Editing a nanobody against a Schekmanbacteria response regulatory protein

The target is a response regulatory domain-containing protein from Candidatus Schekmanbacteria, possibly just one domain of it.

Target sequence: MEEKKSVLIVEDDDLYRDFLIKYFTKRSFEVTAVQNGLEGFNEVEKKEFDLVLTDIRMPVMDGIEFLKKLKDNNKTPKVVVLTAYGEMNSYVKVLNLGAFDYLHKPVDINELSAVVDKILGL

Starting nanobody (VHH), numbered sequentially along the chain: QVQLQESGGGLVQPGGSLRLSCAASGSTSSIDLMGWYRQAPGKQRELVAAIFTDGVAYYADSVKGRFTISRDNAKNTVYLQMNSLKPEDTAVYYCTADLDLGLNLYWGQGTQVTVSS

Structure prediction before any mutation:
């Protein structure tokens, strides 16, 4: 019996967040979705996630601050960062903060599928 | 099998509008996600917009607020309304139908959109 994987989606854009919820639900994930890094950190404190998908630019707490807070509190979930083209310095920072991987926006569905398969061990 | 036929491309002035259409035929009952990618000369192909059967949609940041994706499930047709067009929107636009969330993706032949004075 295969264990259902869990994902935390940290995304402030309502339409994109809804799209990702539907994508991961259809991929049989247990989905939790929040709007900023502070809410994301609070959820990571409550339980472990197999995947955390976070944007960099967000209000309240951005993705860099979020990753830093995870690291400072010894939280080590697999974090995949969504980065815009031209944010090259930011994604280097997130990799140095221990991010598992990154995807360029706009996210190619094939690339998203490949990252999910990597997490599932496929 | 699924076949995709795009239409509606062309030449338009900056600030203008175009509406792209893509009709799907064949084994269409299993199509859940349809969308549009584009590829500009010398650039990588990028997702522009995608929409599930129930209307949940995604837009690339570069087109958000200017483009609207919609679909007519009875006609198996997806539309891309493109407003406030800019020269950087110039590309070949490809319709896609996704039967398995990125694992079984069908592509149309592409339609040229050119935004130029």

All structures and binding outcomes here are computed predictions, not measurements.

Variant 1. L33W replaces a leucine in the binder's CDR1 with a much larger aromatic. The starting design has no reliable placement on the target, so L33 has no contacts to report. For this binder, the edit is predicted to hinder binding. The variant can't be placed reliably either, which leaves no contacts to explain the drop. The starting design remains the current lead.

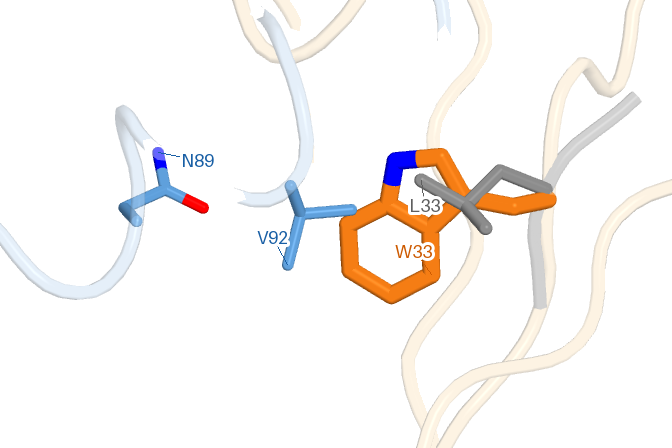
L33W near target N89 and V92, with the old binder overlaid on the new pose, the old side chain gray, the new one orange and target residues blue. In every panel, a dashed line is a polar contact in that particular model; the discussion ignores those that don't recur across predictions.

Variant 2. L103R puts a positive charge in CDR3, at a leucine whose contacts are likewise unknown. Predicted binding moves sharply upward. The binder now has a credible pose, with R103 forming a salt bridge to target D117 while sitting near the like-charged target R27. Pairing with the acid may help settle the loop despite that repulsion. L103R is carried forward into the current lead.

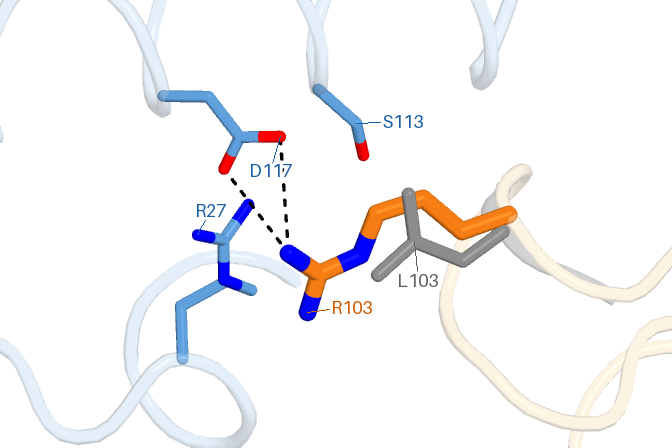
L103R with target R27, S113 and D117.

Variant 3. V56I adds one carbon to a CDR2 valine that rests against target F19. Relative to the current lead, the edit seems to leave modelled complex formation about the same. I56 keeps F19 and also reaches target D18 and K22. Those additions are charged residues, so the extra hydrocarbon probably gains little from them. V56 stays.

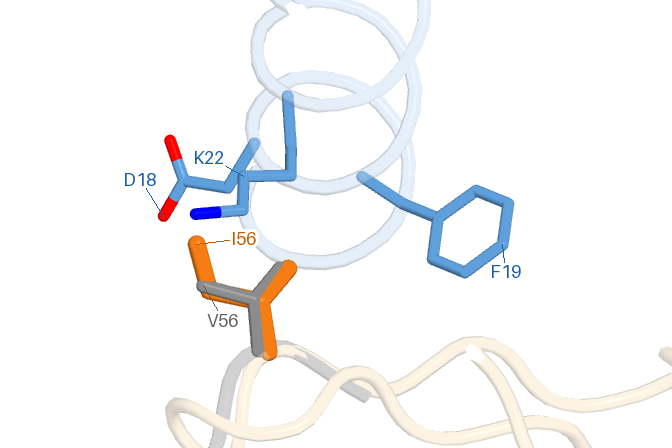
V56I with target D18, F19 and K22.

Variant 4. Y58H changes a CDR2 tyrosine that lies against target Y16, F19 and P106. This edit is expected to hinder binding. H58 keeps both aromatic neighbors but loses P106. Elsewhere, binder L101 gains a backbone hydrogen bond to target Y23, and binder R103 loses its salt bridge to target D117. A smaller, more polar ring may suit this hydrophobic patch less well, though the changes in CDR3 blur the cause. Y58 stays.

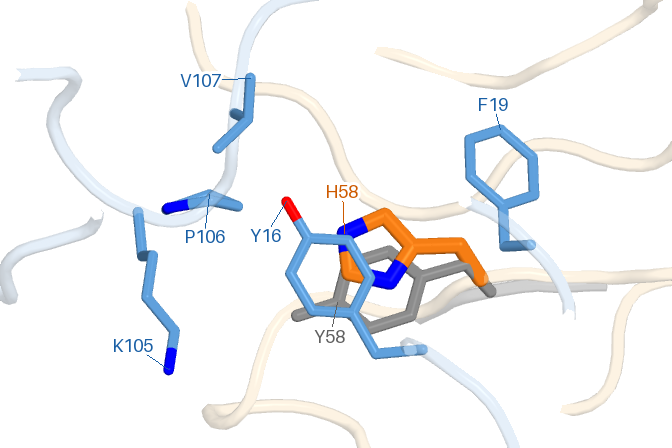
Y58H with target Y16, F19, K105, P106 and V107.

Variant 5. G102S gives a side chain to a CDR3 glycine that only grazes target I109 and N110. The predicted direction for binding is steeply downward. The model can no longer place the binder with confidence, so there are no new contacts to inspect. Glycine allows backbone shapes that other residues find costly, and the loop may rely on one of them. G102 stays.

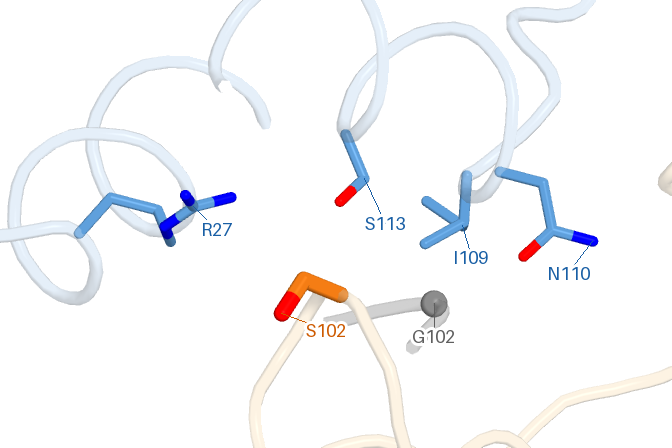
G102S with target R27, I109, N110 and S113.

Variant 6. V56R swaps the CDR2 valine touching target F19 for a long, positively charged residue. Compared with the current lead, the edit seems to strongly disfavor modelled complex formation. No dependable pose remains. Since isoleucine is tolerated here, the likely trouble is arginine's length or charge, next to both the hydrophobic F19 and the positive K22 of the target. The edit is dropped.

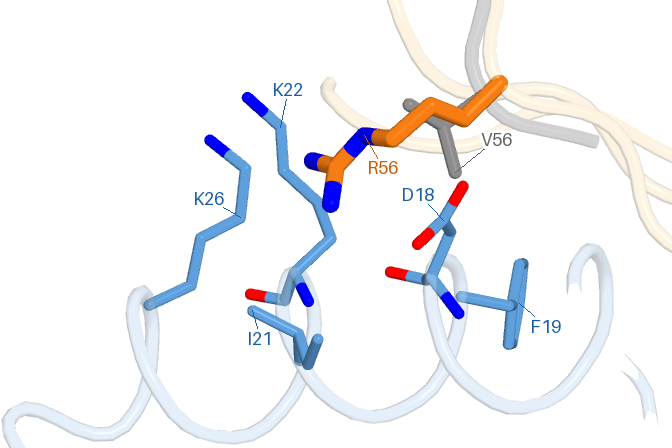
V56R overlaid on the earlier design's pose, with target D18, F19, I21, K22 and K26.

Variant 7. L101F changes a CDR3 leucine that nestles against target Y23, K26 and R27 and makes a backbone hydrogen bond to target S113. For this binder, the edit hinders predicted binding. F101 keeps all of those contacts and adds a backbone hydrogen bond to Y23, so the contacts don't explain the loss. Perhaps a flat, rigid ring fits among these side chains less comfortably than leucine does. L101 stays.

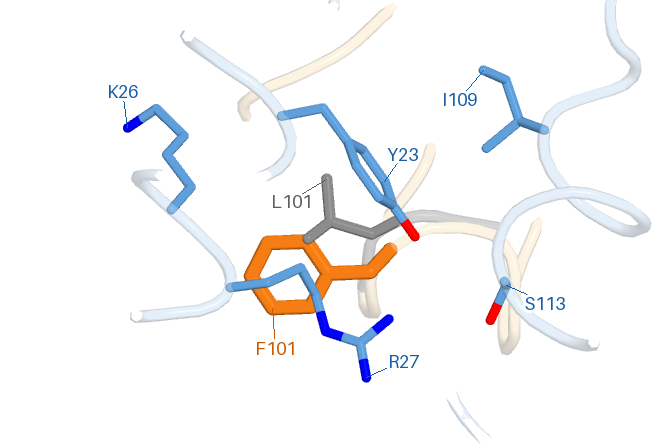
L101F with target Y23, K26, R27, I109 and S113.

Variant 8. G102N and R103Y change adjacent CDR3 positions. The glycine brushes target I109 and N110, while the arginine pairs with target D117 and sits near target R27. Together, the edits send predicted binding sharply downward. The binder loses its defined placement. Giving up glycine may restrict the loop, and tyrosine cannot form a salt bridge, but this variant can't apportion the blame. Neither edit is kept.

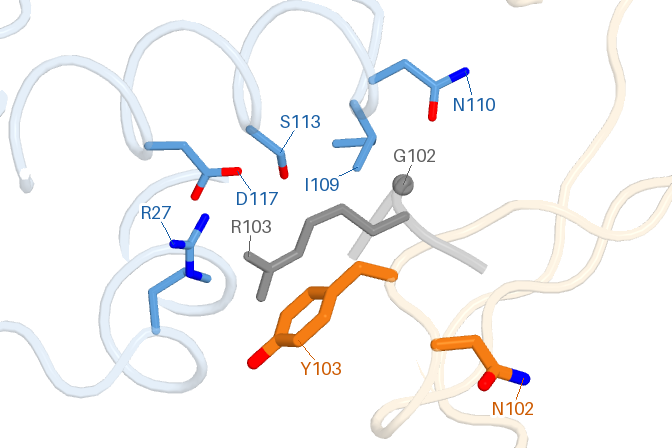
G102N and R103Y overlaid on the earlier design's pose, with target R27, I109, N110, S113 and D117.

Variant 9. Y58D puts a short acid in place of the CDR2 tyrosine covering target Y16, F19 and P106. Relative to the current lead, this appears to strongly disfavor complex formation in the model. The pose becomes unreliable. Aspartate offers little nonpolar surface and is costly to strip of water, so it probably suits this patch even less than histidine does. The edit is dropped.

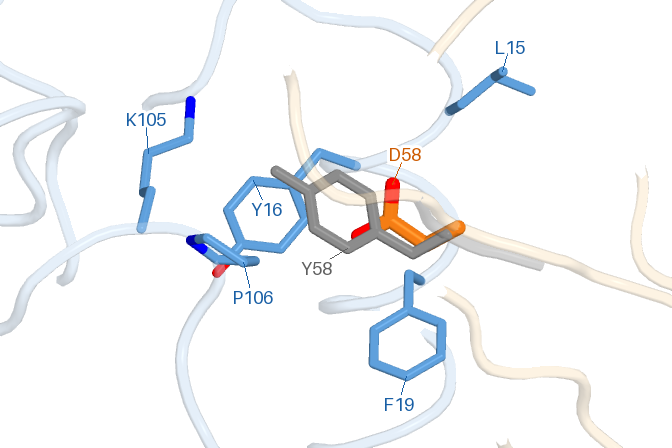
Y58D overlaid on the earlier design's pose, with target L15, Y16, F19, K105 and P106.

Variant 10. L105H changes a CDR3 leucine that has no consistent contact with the target. The edit is predicted to hinder binding. H105 does come to rest against target N110, so the added contact doesn't account for the result. One possibility is that an aliphatic side chain here supports the loop's own shape better than a polar ring. L105 stays.

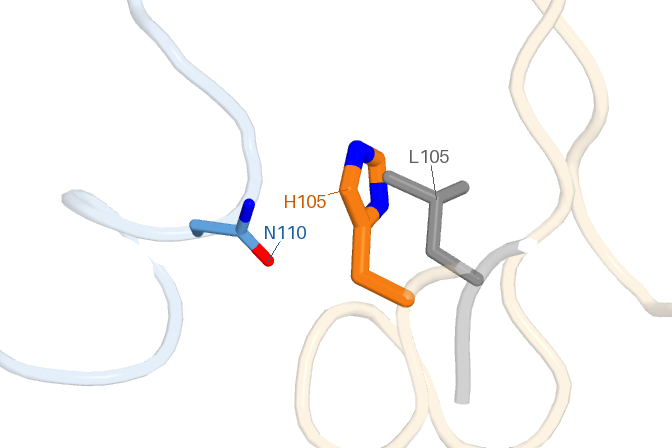
L105H with target N110.

Variant 11. Y59L in CDR2 and L105I in CDR3 arrive together, and neither old residue touches the target consistently. The computed direction for binding is strongly upward. L59 still makes no lasting contact, and I105 only skims target N110. The other gains lie elsewhere: binder framework residue Y37 hydrogen bonds to the backbone of target I109, and binder L101 gains a backbone hydrogen bond to target Y23. That suggests an indirect effect on how the binder seats, although neither edit can be credited alone. Both join L103R in the current lead.

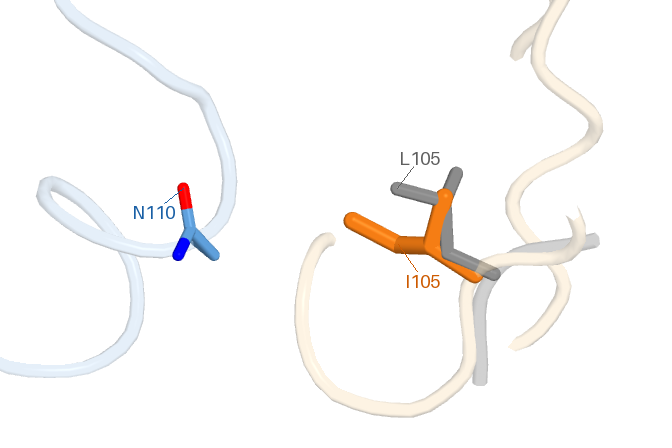
L105I with target N110.

Variant 12. D54N in CDR2 is combined with L101F in CDR3. D54 lies against target K22 and forms a salt bridge with it, while L101 contacts target Y23, K26 and R27, with a backbone hydrogen bond to Y23. Against the current lead, the pair seems to heavily disfavor predicted complex formation. No trustworthy pose comes out. L101F is already unfavorable alone on the earlier lead, so the drop can't simply be pinned on losing the charge at 54. Neither edit is kept.

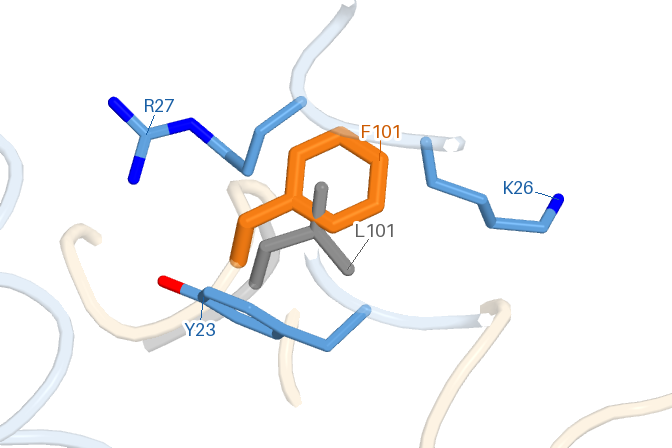
L101F with target Y23, K26 and R27.

Variant 13. Y58R and L101W alter two separate contact patches. The CDR2 tyrosine sits on target Y16, F19 and P106, and the CDR3 leucine on target Y23, K26 and R27. For this binder, the combination is expected to hinder binding severely. The model finds no convincing placement. A charge on the hydrophobic patch and an even larger ring at 101 are both plausible causes, consistent with the earlier single edits, but they aren't separated here. Both are dropped.

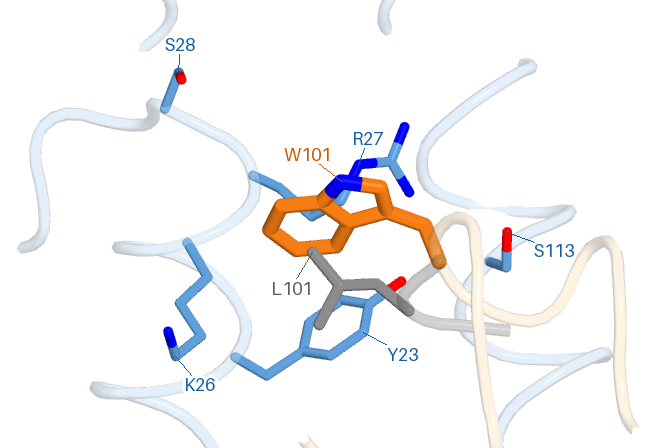
L101W overlaid on the earlier design's pose, with target Y23, K26, R27, S28 and S113.

Variant 14. D54Q replaces the CDR2 aspartate that pairs with target K22 with a longer, neutral amide. Predicted binding shows no real movement in either direction. Q54 still leans on K22, but the salt bridge is gone. The charge pair therefore looks dispensable, at least when a polar side chain maintains the contact. D54 stays in the current lead.

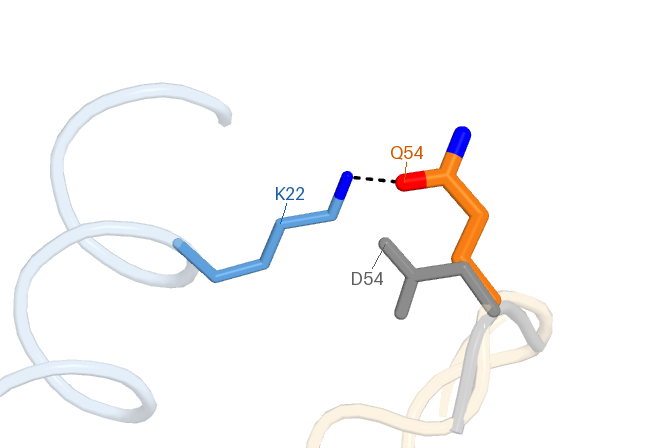
D54Q with target K22.

Variant 15. G102I puts a branched hydrophobe at the CDR3 glycine, which in the current lead lightly touches target I109, N110 and S113. The edit seems to disfavor complex formation in the model. I102 contacts target R27 instead, binder L101 gains a backbone hydrogen bond to R27, and binder R103 is no longer close to that like charge. These apparent gains don't explain the drop, but they suggest the loop has shifted. Isoleucine keeps a defined pose where the smaller serine does not, so glycine's advantage is probably more than just size. G102 stays.

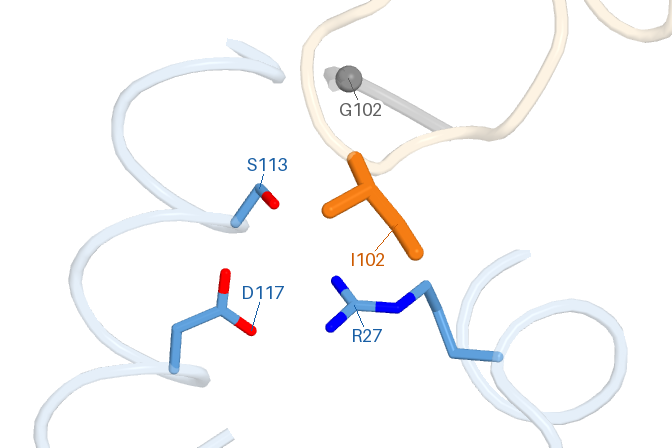
G102I with target R27, S113 and D117, the old binder overlaid on the new pose.

Variant 16. Y58M gives a flexible, sulfur-containing side chain to the CDR2 position where tyrosine meets target Y16, F19 and P106. For this binder, the edit is predicted to help binding. M58 keeps Y16 and F19 and gives up P106. Histidine has those same partners and fares worse, so the difference probably lies in chemistry: methionine is nonpolar and can mold itself against aromatic rings. Y58M is carried into the current lead.

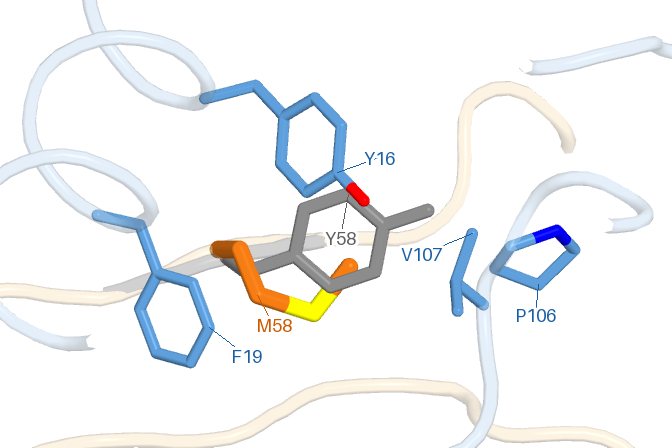
Y58M with target Y16, F19, P106 and V107.

Variant 17. D54L places a hydrophobe at the CDR2 aspartate that touches target K22 and forms a salt bridge with it. Computed binding heads steeply downward. The binder no longer settles into a reliable pose. Neutral glutamine is tolerated, so lost charge alone is an unlikely explanation. More likely, this position needs a suitably shaped polar group beside the lysine. D54 stays.

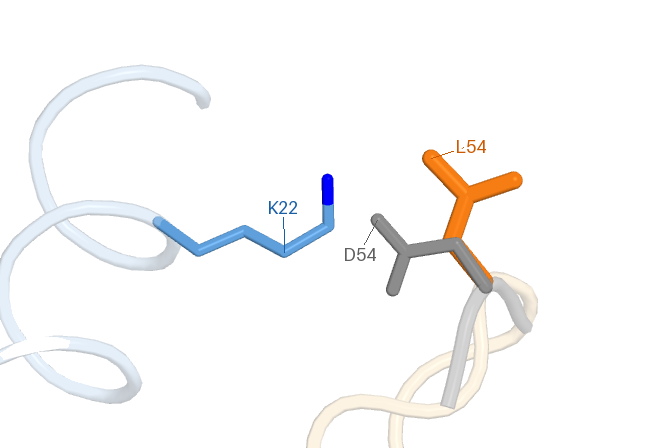
D54L overlaid on the earlier design's pose, with target K22.

The best design overall is variant 16, which carries Y58M, Y59L, L103R and L105I. It is predicted to bind far better than the starting design, and its interface is modelled with confidence.

Final sequence: QVQLQESGGGLVQPGGSLRLSCAASGSTSSIDLMGWYRQAPGKQRELVAAIFTDGVAMLADSVKGRFTISRDNAKNTVYLQMNSLKPEDTAVYYCTADLDLGRNIYWGQGTQVTVSS

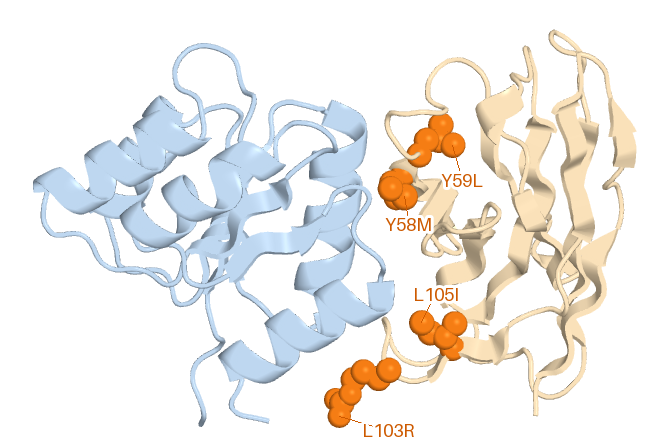
The whole final complex, with the target pale blue, the binder pale orange and the side chains that differ from the start as orange spheres.

The predictions favor nonpolar cover for the target's helical face around Y16, F19 and Y23. Binder L33, A50, F52, V56 and M58 all meet target F19, and F52 also reaches target K22, Y23 and K26. Methionine does best of the residues tried at 58, while valine or isoleucine serves at 56. Avoid charged side chains at either position, histidine at 58, and tryptophan at 33.

Around that patch, binder D32 pairs with target K26, and binder D54 with target K22. Aspartate or glutamine suits 54, but leucine does not. The framework contributes too, with binder Y37 and L47 meeting target D108 and I109, A60 touching target P106, and K64 pairing with target D13, which also lies near the binder's like-charged D61. Of these, only position 54 is probed by edits.

In CDR3, the predictions favor leucine over an aromatic at 101, against target Y23, K26 and R27, followed by glycine at 102 and arginine at 103. R103's salt bridge to target D117 is not seen in the final model, so its benefit may not rest on that pair. Keep L59 and I105 together, and avoid histidine at 105. Throughout, a well-matched side chain is a better guide to predicted binding than an added contact.